A binder for this site on KhpA, an RNA-binding protein from Eubacteriales, has to satisfy several kinds of chemistry at once. Nonpolar side chains lie among acidic and basic ones, and exposed backbone groups need hydrogen-bond partners if they are taken out of water. Covering one feature can mean burying its neighbor badly.

The target sequence is: MSTDISELQELLLFLCRSLVLDTEAVQVKIDEQGNTVAMKVTCSPDDMGRLIGRGGRRAQAIRVLMKAKASQVDRRVVIDFVD

The starting antibody Fv is: VH: DVQLQESGPSLVKPSQTLSLTCSVTGDSNKSRYISWIRKFPGNRLEYMGFVYSSGFKFYNPSLKSRISITRDTSKNQYYLDLNSVTTEDTATYYCANGSLDYWGQGTLVTVSA VL: DIVLTQSPATLSVTPGNSVSLSCRASQSVDEYLHWYQQKSHESPRLLIKYASIRESGIPSRFSGSGSGTDFTLSINSVETEDFGMYFCQQNLGLLQTFGGGTKLEIK

A model of the two together, with the target as the first chain:
């Protein structure tokens, strides 16, 4: 795993773990194709609502922050909260 | 892998409630969300909403007053209820997982007097 | 609502030729745009996720490109099994929407 992908994964883990109750259940799987890094978040089922937030607002905020970080390392990132 | 199967009536009369069941088997980690999607005659697809395994749900605002999506956790079954149907609700109804990469086979529901 | 407009509505092609299908969003969806194939009497099949990532098991002749509002699905050297409907779908927010579809048919 490259250094820039590791930095993206660490940031996403930090953000998600800050919002959930069961921090150790949070995992991020990477699927990289070309310049795009798809990052899939899993967590305890009872925590998913906390990650998504009312109206999807927390998920969108996480995506905005991750997009800004990915731009700094010339990558496209997508954040996936579904199964 | 996940397998999804829709079941329910194929004919519903106007003003009644359309009720469908999605039975889910296989990897529960790939089916924590269950979505309902319908395809109208003429190939227009409409996302209806989802329920997540914890009970968190979302409904398409265009359907919000008529739609209910629920889950029976003991049976791994998911239900779609659509109230006060009209002929415009005639469509093929699908259930799918959250990422929409696993779909049921679809069930055609005709709303006719 | 984010409206996805697909063009052309119908695309006639001789097998062996290449085609491009267009999907345009009414506002930016970033990379949260996906492509599906649906053949007669079948369920939709995910081809491309997040604009450019090919789903596992999808032939390499399928590829996707774009970001923001303009997206393209390309099929190099169309095969007879490729004929059918193609839909784009966005999931930027909770309310997901689909394009009106492009019918790929034999010329």
């Amino acid at each position: 795993m490259s250094t820039d992908i590791s930095e993206l994964q660490e940031l996403l883990l930090f953000l998600c773990r800050s919002l959930v109750l069961d921090t150790e259940a949070v995992q991020v799987k990477i699927d990289e194709q070309g310049n795009t890094v798809a990052m899939k978040v899993t967590c305890s089922p009872d925590d998913m609502g906390r990650l998504i937030g009312r109206g999807g607002r927390r998920a969108q905020a996480i995506r905005v922050l991750m997009k800004a970080k990915a731009s700094q390392v010339d990558r496209r990132v997508v954040i996936d909260f579904v199964d | 892998d996940v397998q999804l199967q829709e079941s329910g009536p194929s004919l519903v009369k106007p003003s009644q409630t359309l009720s469908l069941t999605c039975s889910v088997t296989g990897d529960s980690n790939k089916s924590r969300y269950i979505s309902w999607i319908r395809k109208f005659p003429g190939n227009r697809l409409e996302y209806m909403g989802f329920v997540y395994s914890s009970g968190f749900k979302f409904y398409n605002p265009s359907l919000k007053s008529r739609i209910s999506i629920t889950r029976d956790t003991s049976k791994n079954q998911y239900y779609l209820d659509l109230n006060s149907v009209t002929t415009e609700d005639t469509a093929t109804y699908y259930c799918a997982n959250g990422s929409l990469d696993y779909w049921g086979q679809g069930t055609l529901v005709t709303v006719s007097a | 609502d984010i409206v996805l407009t697909q063009s052309p509505a119908t695309l006639s092609v001789t097998p062996g030729n290449s085609v491009s299908l267009s999907c345009r969003a009414s506002q930016s969806v970033d990379e949260y745009l996906h492509w599906y194939q649906q053949k007669s009497h079948e369920s939709p099949r995910l081809l491309i996720k997040y604009a450019s990532i090919r789903e596992s098991g999808i032939p390499s002749r399928f590829s996707g490109s774009g970001s923001g509002t303009d997206f393209t699905l390309s099929i190099n050297s169309v095969e007879t099994e490729d004929f059918g409907m193609y839909f784009c779908q966005q999931n930027l927010g909770l309310l997901q929407t689909f394009g009106g579809g492009t019918k790929l048919e034999i010329k």

All structures and binding effects described here are computed, and none has been measured. Numbering is sequential along each chain. Binder residues are marked VH or VL, and unmarked residues belong to KhpA. Each round makes swaps in the reference, the best design so far, and is compared with it.

## Round 1

VH R32 hydrogen-bonds to the C43 backbone and, through its own backbone, to D83. VH N29 grazes D83, and VL S52 grazes Q33 and T36. What follows from VH N29S, VH R32M and VL S52K?

Predicted affinity decreases, and the starting design remains the reference. VH M32 makes neither bond, VH S29 has no lasting contact, and VH S31 and VH S99 lose their bonds to D83. VL K52 sits near the positive R76. Lost hydrogen bonds and repulsion may both contribute.

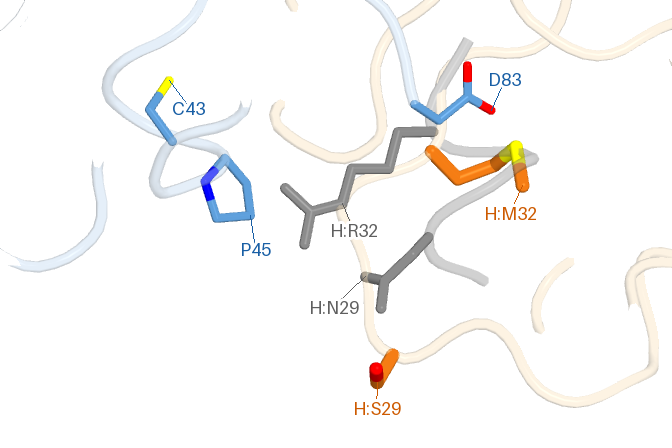
VH R32M and VH N29S near C43, P45 and D83, with old side chains gray, new ones orange and target residues blue. The close-ups each come from a single predicted structure, whose polar contacts are dashed; the text counts only contacts that most of the models share.

## Round 2

VL Y50 lies against V78 and D80 and hydrogen-bonds to D80. VL R54 brushes Q33, and VL L94 covers I52, G55 and G56. How do VL Y50K, VL R54S and VL L94K fare?

They are predicted to weaken binding greatly and are dropped. The antibody docks differently: VL K94 bonds to the backbone of R17 and V20, VL K50 only skims D46, and VL S54 has no stable partner. Replacing two packing side chains with charged ones probably undermines the original fit.

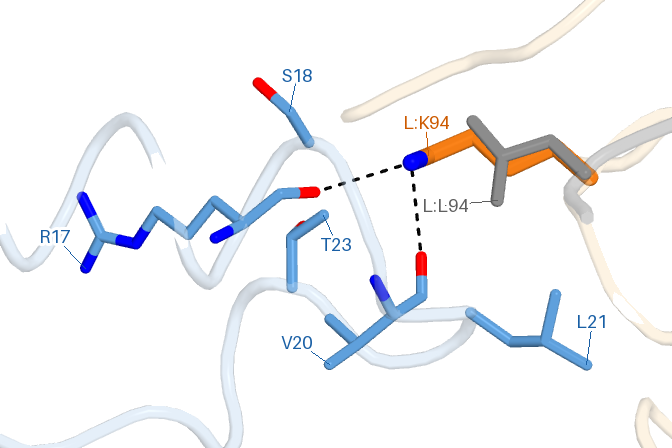
VL L94K near R17, V20 and L21, with the old binder laid onto the new pose.

## Round 3

VH Y52 rests on P45 and M48. VL Y32 lies against R63 and V78, hydrogen-bonding to R63 and the I79 backbone. What do VH Y52F and VL Y32L do?

The pair is computed to be strongly unfavorable and is set aside. No reliable binding arrangement emerges, so contacts cannot explain the result. Both swaps remove a hydroxyl, and one also removes a ring.

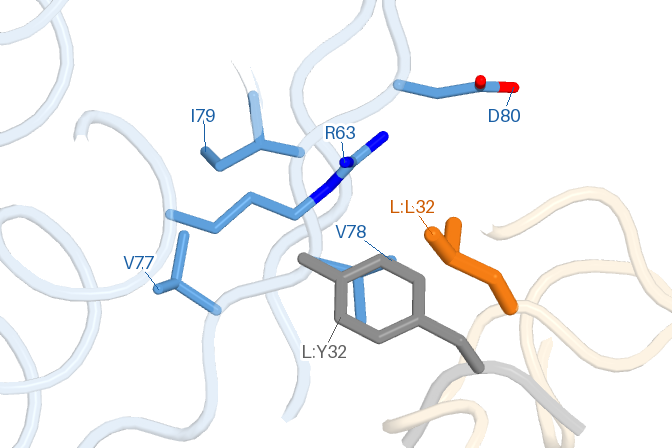
VL Y32L with R63, V78, I79 and D80.

## Round 4

VL E31, in CDR-L1, presses against R76 and forms a salt bridge with it, while VL N91 just reaches R63. What is the effect of VL E31L with VL N91S?

Predicted affinity increases, and both swaps enter the reference. VL L31 contacts V78 as well as R76, while VL S91 stays marginal to R63. Leucine may gain more by covering valine and the arginine's hydrocarbon stem than an exposed salt bridge provides, although neither swap is tested alone.

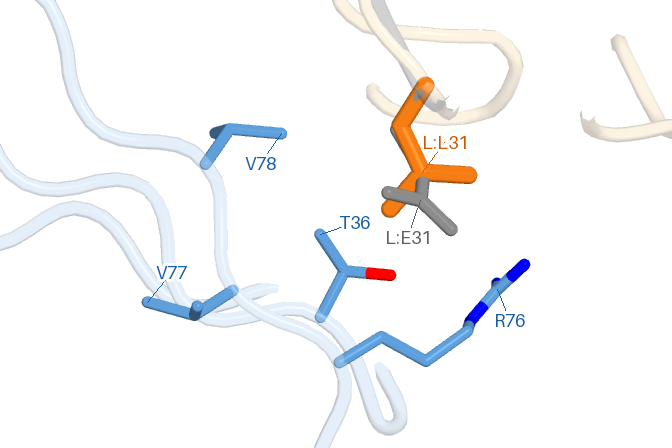
VL E31L beside T36, R76, V77 and V78.

## Round 5

VL Y32 still contacts V78 and bonds to R63 and the I79 backbone. What happens with VL Y32W alone?

Predicted affinity decreases sharply, so tyrosine stays. Tryptophan spreads over R63, V78, I79 and D80 but makes neither hydrogen bond. Some packing appears elsewhere, yet VH Y33 loses its bond to F81, VH S54 leaves P45, and VH F56 leaves I52. A larger ring apparently cannot replace tyrosine's polar contacts.

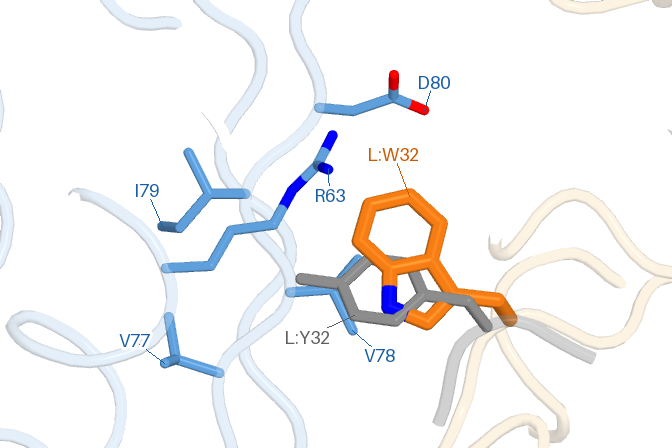
VL Y32W among R63, V78, I79 and D80.

## Round 6

VL I53, in CDR-L2, sits on the strand residues Q33 and T36. How does VL I53W compare?

This swap is predicted to strengthen binding and is carried forward. The indole spans D31, E32, Q33, T36 and A38, suggesting that a broad, flat side chain suits this sheet surface. The added coverage seems to outweigh the hydrogen bonds lost by VH S31 and VH R32.

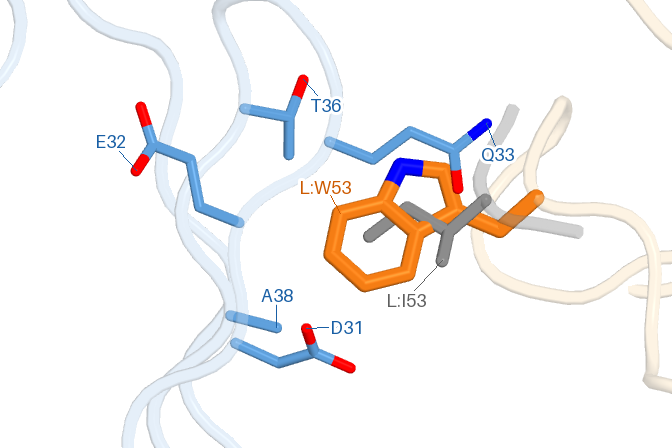
VL I53W with D31, E32, Q33, T36 and A38.

## Round 7

VH S31 now has no steady partner, VL Y32 bridges R63 and I79, and VL L94 covers I52, G55 and G56. What comes of VH S31T, VL Y32D and VL L94I?

The combination is computed to be unfavorable, and the reference stands. VL D32 gives up the ring's contacts and places negative charge near D80, a plausible cost. VL I94 keeps only the glycines, and VH T31 grazes D83.

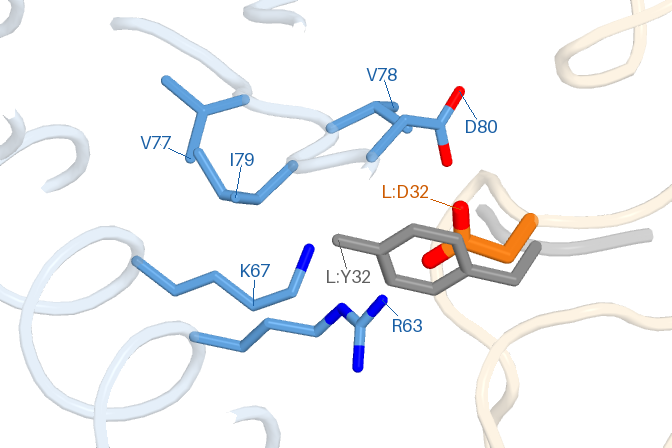
VL Y32D near R63, K67, V78, I79 and D80.

## Round 8

With VH S31 unengaged and VL Y32 bonded to R63 and I79, what do VH S31F and VL Y32W yield together?

A large decrease in predicted affinity rules them out. VL W32 contacts R63, V78 and I79 and this time bonds to D80, while VH F31 hardly reaches D83. The new bond seems a poor substitute for tyrosine's, even with VH R32 bonding to C43 again.

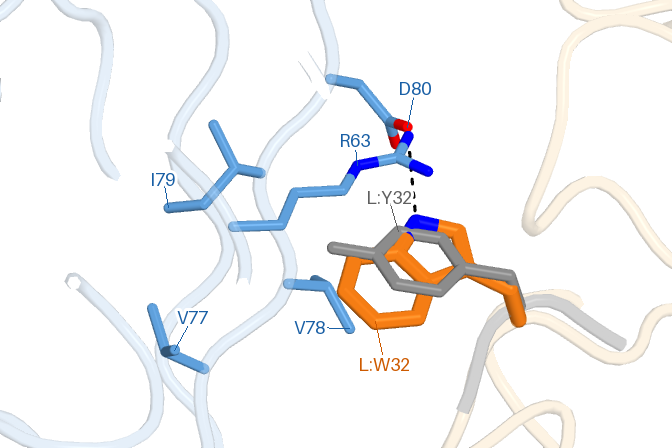
VL Y32W beside R63, V77, V78, I79 and D80.

## Round 9

VH S99 skims V82, VL Y32 holds R63, V78 and I79, and VL L94 lies over I52, G55 and G56. Where do VH S99K, VL Y32T and VL L94R lead?

They are predicted to weaken binding severely and are discarded. The modelled complex is too uncertain to assign contacts. Losing the tyrosine and putting charge on an uncharged patch are both possible causes.

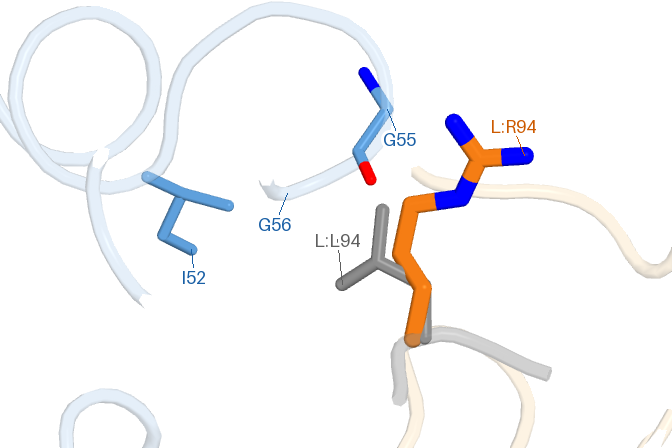
VL L94R with I52, G55 and G56.

## Round 10

VH S99 lightly touches V82, and VL Y32 engages R63, V78 and I79. What results from VH S99N with VL Y32K?

Predicted affinity decreases steeply, leaving the reference unchanged. VL K32 keeps V78 and the I79 bond and adds a salt bridge to D80, but it brings positive charge close to R63, which also loses its bond to VL L92. VH N99 only brushes K40, V82 and D83. Pairing with D80 probably cannot repay the disruption at R63.

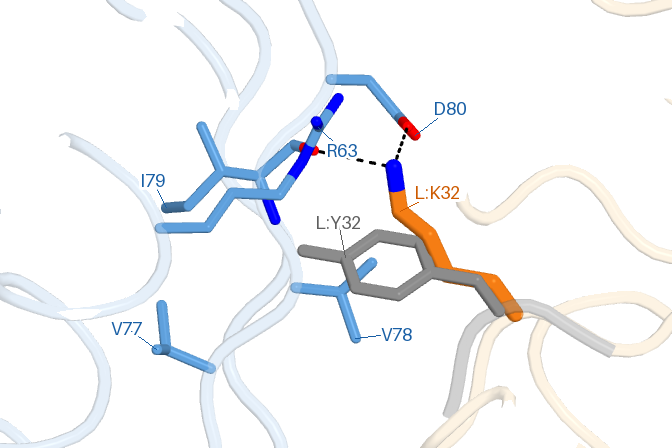
VL Y32K among R63, V78, I79 and D80.

## Round 11

In CDR-H1, VH R32 now grazes T42, C43 and D83, and VH Y33 rests on F81 and V82. The VL L92 backbone bonds to R63. How do VH R32K, VH Y33W and VL L92F perform?

The set is computed to be favorable, and all three join the reference. VH W33 reaches M48, I52, F81, V82 and D83 and bonds to the F81 backbone. VH K32 bonds to D83 through its backbone, and VL F92 keeps the R63 bond. The indole plausibly fills the nonpolar space between helix and tail, but its share of the gain is not isolated.

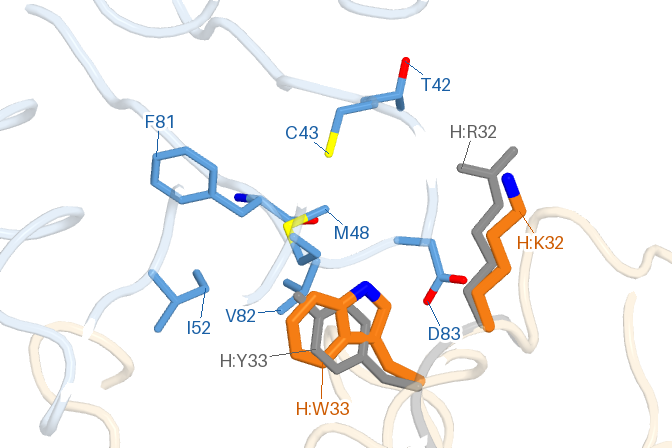
VH Y33W and VH R32K near C43, M48, I52, F81, V82 and D83.

## Round 12

VH F56 lies on G49 and I52, and VL L31 on R76 and V78. What do VH F56L and VL L31I bring?

Predicted affinity is essentially unchanged, and the reference is retained. VH L56 shifts to M48 and G49, while VL I31 keeps the same partners. Both positions seem to tolerate these nonpolar alternatives, despite some lost packing at F81 and A38.

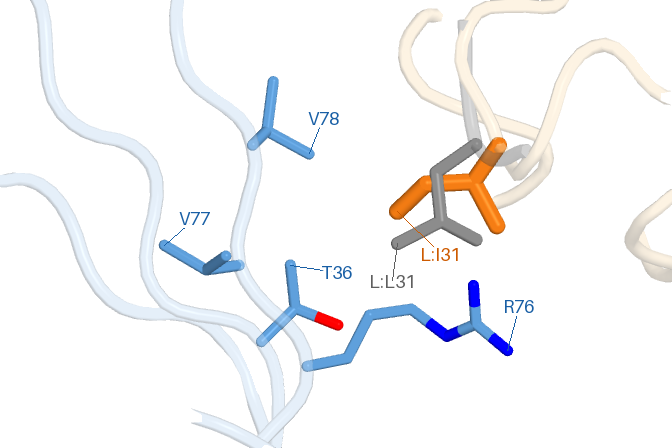
VL L31I beside T36, R76, V77 and V78.

## Round 13

VH Y52 covers P45 and M48, VH F56 covers G49 and I52, and VH G98 skims V82 and D83. What follows from VH Y52D, VH F56I and VH G98R?

These swaps are predicted to weaken binding and are not kept. VH R98 lies against F81 and bonds to its backbone, but VH D52 and VH I56 scarcely reach M48 and G49, respectively. VH W33 also loses packing against F81 and V82. Reduced nonpolar coverage is the likely cost.

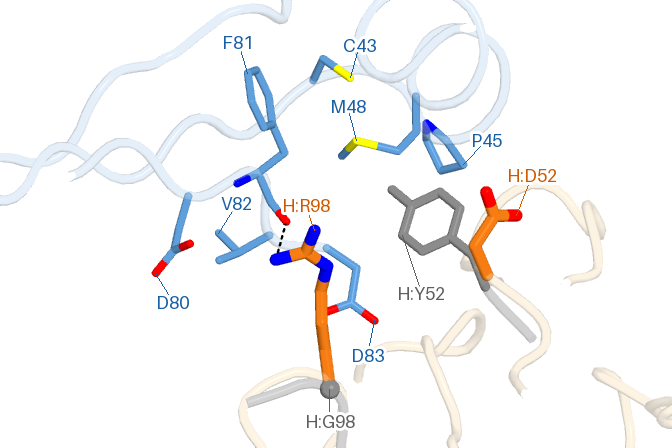
VH G98R and VH Y52D near P45, M48, F81, V82 and D83.

## Round 14

VH N97 grazes D83, VL Y32 bonds to R63 and I79, and VL L94 rests on G55 and G56. How does the design respond to VH N97D, VL Y32S and VL L94T?

The change is computed to be highly unfavorable and is rejected. No trustworthy pose is found, so any reason is tentative, but the smaller polar VL side chains may leave too little surface for packing.

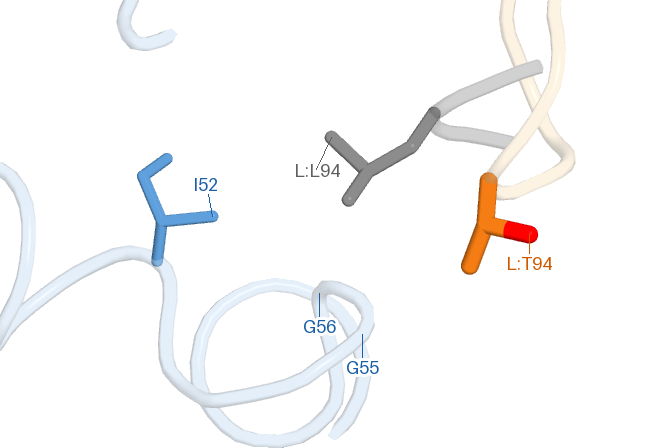
VL L94T near I52, G55 and G56, with the variant laid onto the earlier design's pose.

## Round 15

The VH S31 backbone now bonds to D83, VL D30 forms salt bridges with K67 and R76, and VL S91 brushes R63. What do VH S31P, VL D30E and VL S91I produce?

Predicted affinity decreases, and none is adopted. VH P31, which has no backbone NH, loses the D83 bond, although VH G98 gains one. VL E30 pairs only with K67, and VL I91 remains peripheral. Backbone chemistry and the acid's length may both matter.

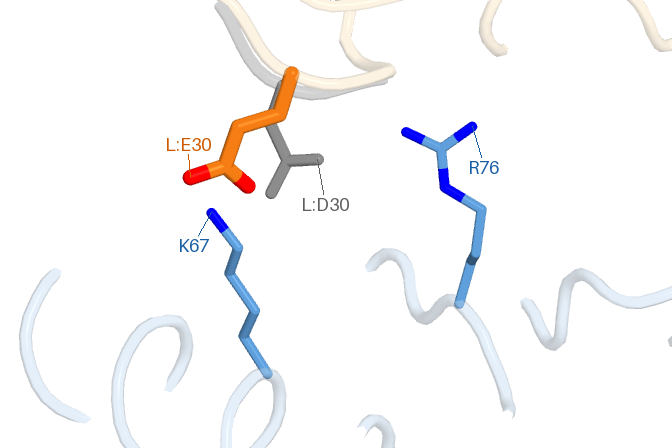
VL D30E with K67 and R76.

## Round 16

VL Y32 retains its contacts with R63, V78 and I79. What does VL Y32V do by itself?

It is predicted to weaken binding greatly, so tyrosine remains. Valine makes only glancing contact with V78, VL F92 loses its R63 bond, and VL Y50 no longer lies against D80. A short nonpolar side chain apparently supplies neither the reach nor the hydrogen bonds needed here.

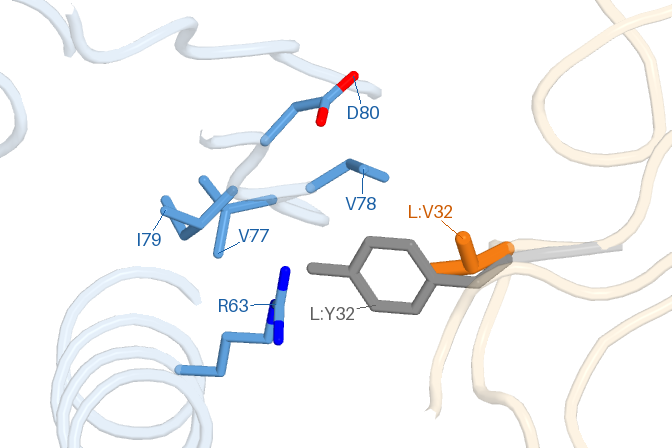
VL Y32V near R63, V78, I79 and D80.

## Round 17

VH W33 spans M48, I52 and F81 through D83. VL W53 covers D31 through Q33, T36 and A38, and VL S91 skims R63. What is the effect of VH W33Y, VL W53F and VL S91N?

Together they are computed to be unfavorable, and the reference holds. VH Y33 still engages the tail but misses M48 and I52. VL F53 keeps the same partners with a smaller ring, and VL N91 bonds to D80. Lost aromatic surface may outweigh the added hydrogen bonds.

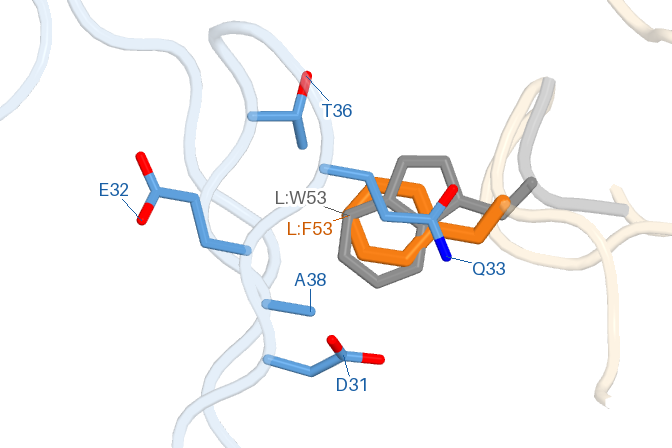
VL W53F with D31, E32, Q33, T36 and A38.

## Round 18

In CDR-H2, VH Y52 contacts P45 and M48, and VH F56 contacts G49 and I52. How do VH Y52W and VH F56L fare?

Predicted affinity decreases, so neither is retained. VH W52 leaves P45 and lies against M48, I52 and D83, while VH L56 only grazes G49. VH S53 gains bonds to D83, but VH S54 loses its P45 bond and VH W33 loses packing against M48 and F81. Since VH F56L is tolerated in round 12, crowding by the new indole is the likelier cause.

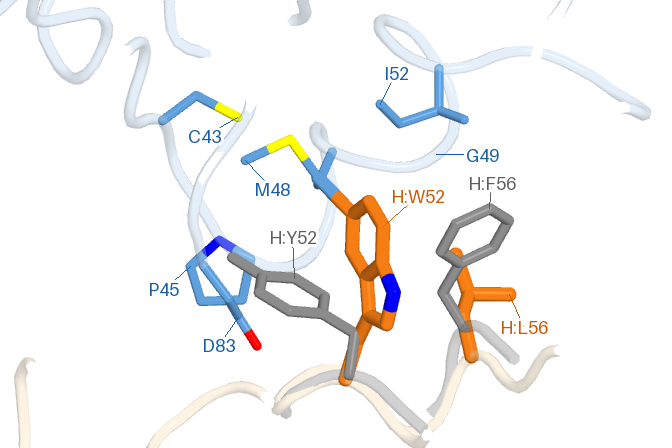
VH Y52W and VH F56L near P45, M48, G49, I52 and D83.

## What the predictions favor

The best design comes from round 11 and carries VH R32K, VH Y33W, VL E31L, VL I53W, VL N91S and VL L92F. Its predicted affinity is far higher than the starting design's, and its interface is modelled with confidence.

Its sequence is: VH: DVQLQESGPSLVKPSQTLSLTCSVTGDSNKSKWISWIRKFPGNRLEYMGFVYSSGFKFYNPSLKSRISITRDTSKNQYYLDLNSVTTEDTATYYCANGSLDYWGQGTLVTVSA VL: DIVLTQSPATLSVTPGNSVSLSCRASQSVDLYLHWYQQKSHESPRLLIKYASWRESGIPSRFSGSGSGTDFTLSINSVETEDFGMYFCQQSFGLLQTFGGGTKLEIK

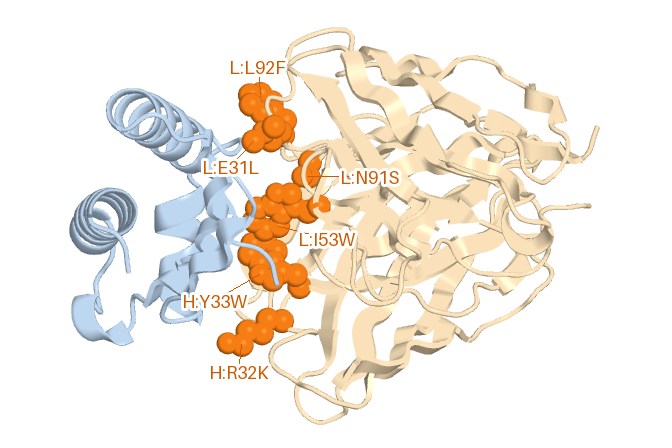
The whole final complex, with KhpA pale blue, the binder pale orange and side chains that differ from the start as orange spheres.

The predictions most clearly favor tyrosine at VL 32, where it combines packing with hydrogen bonds to R63 and the I79 backbone. Along the sheet, they favor a broad tryptophan at VL 53. With less certainty, because these swaps come in groups, they favor leucine or isoleucine at VL 31, tyrosine at VL 50 against V78 and D80, and aspartate at VL 30 between K67 and R76.

On similarly grouped evidence, the nonpolar patch around P45, M48 and I52 suits tryptophan at VH 33, tyrosine at VH 52 and phenylalanine or leucine at VH 56. Leucine at VL 94 covers the nearby glycines, while VH backbone groups hold D83.

The changes to avoid are replacing VL Y32, putting charges in place of packing side chains, and setting like charges beside R63, R76 or D80. Larger rings are favored only where they add coverage while preserving the position's existing contacts.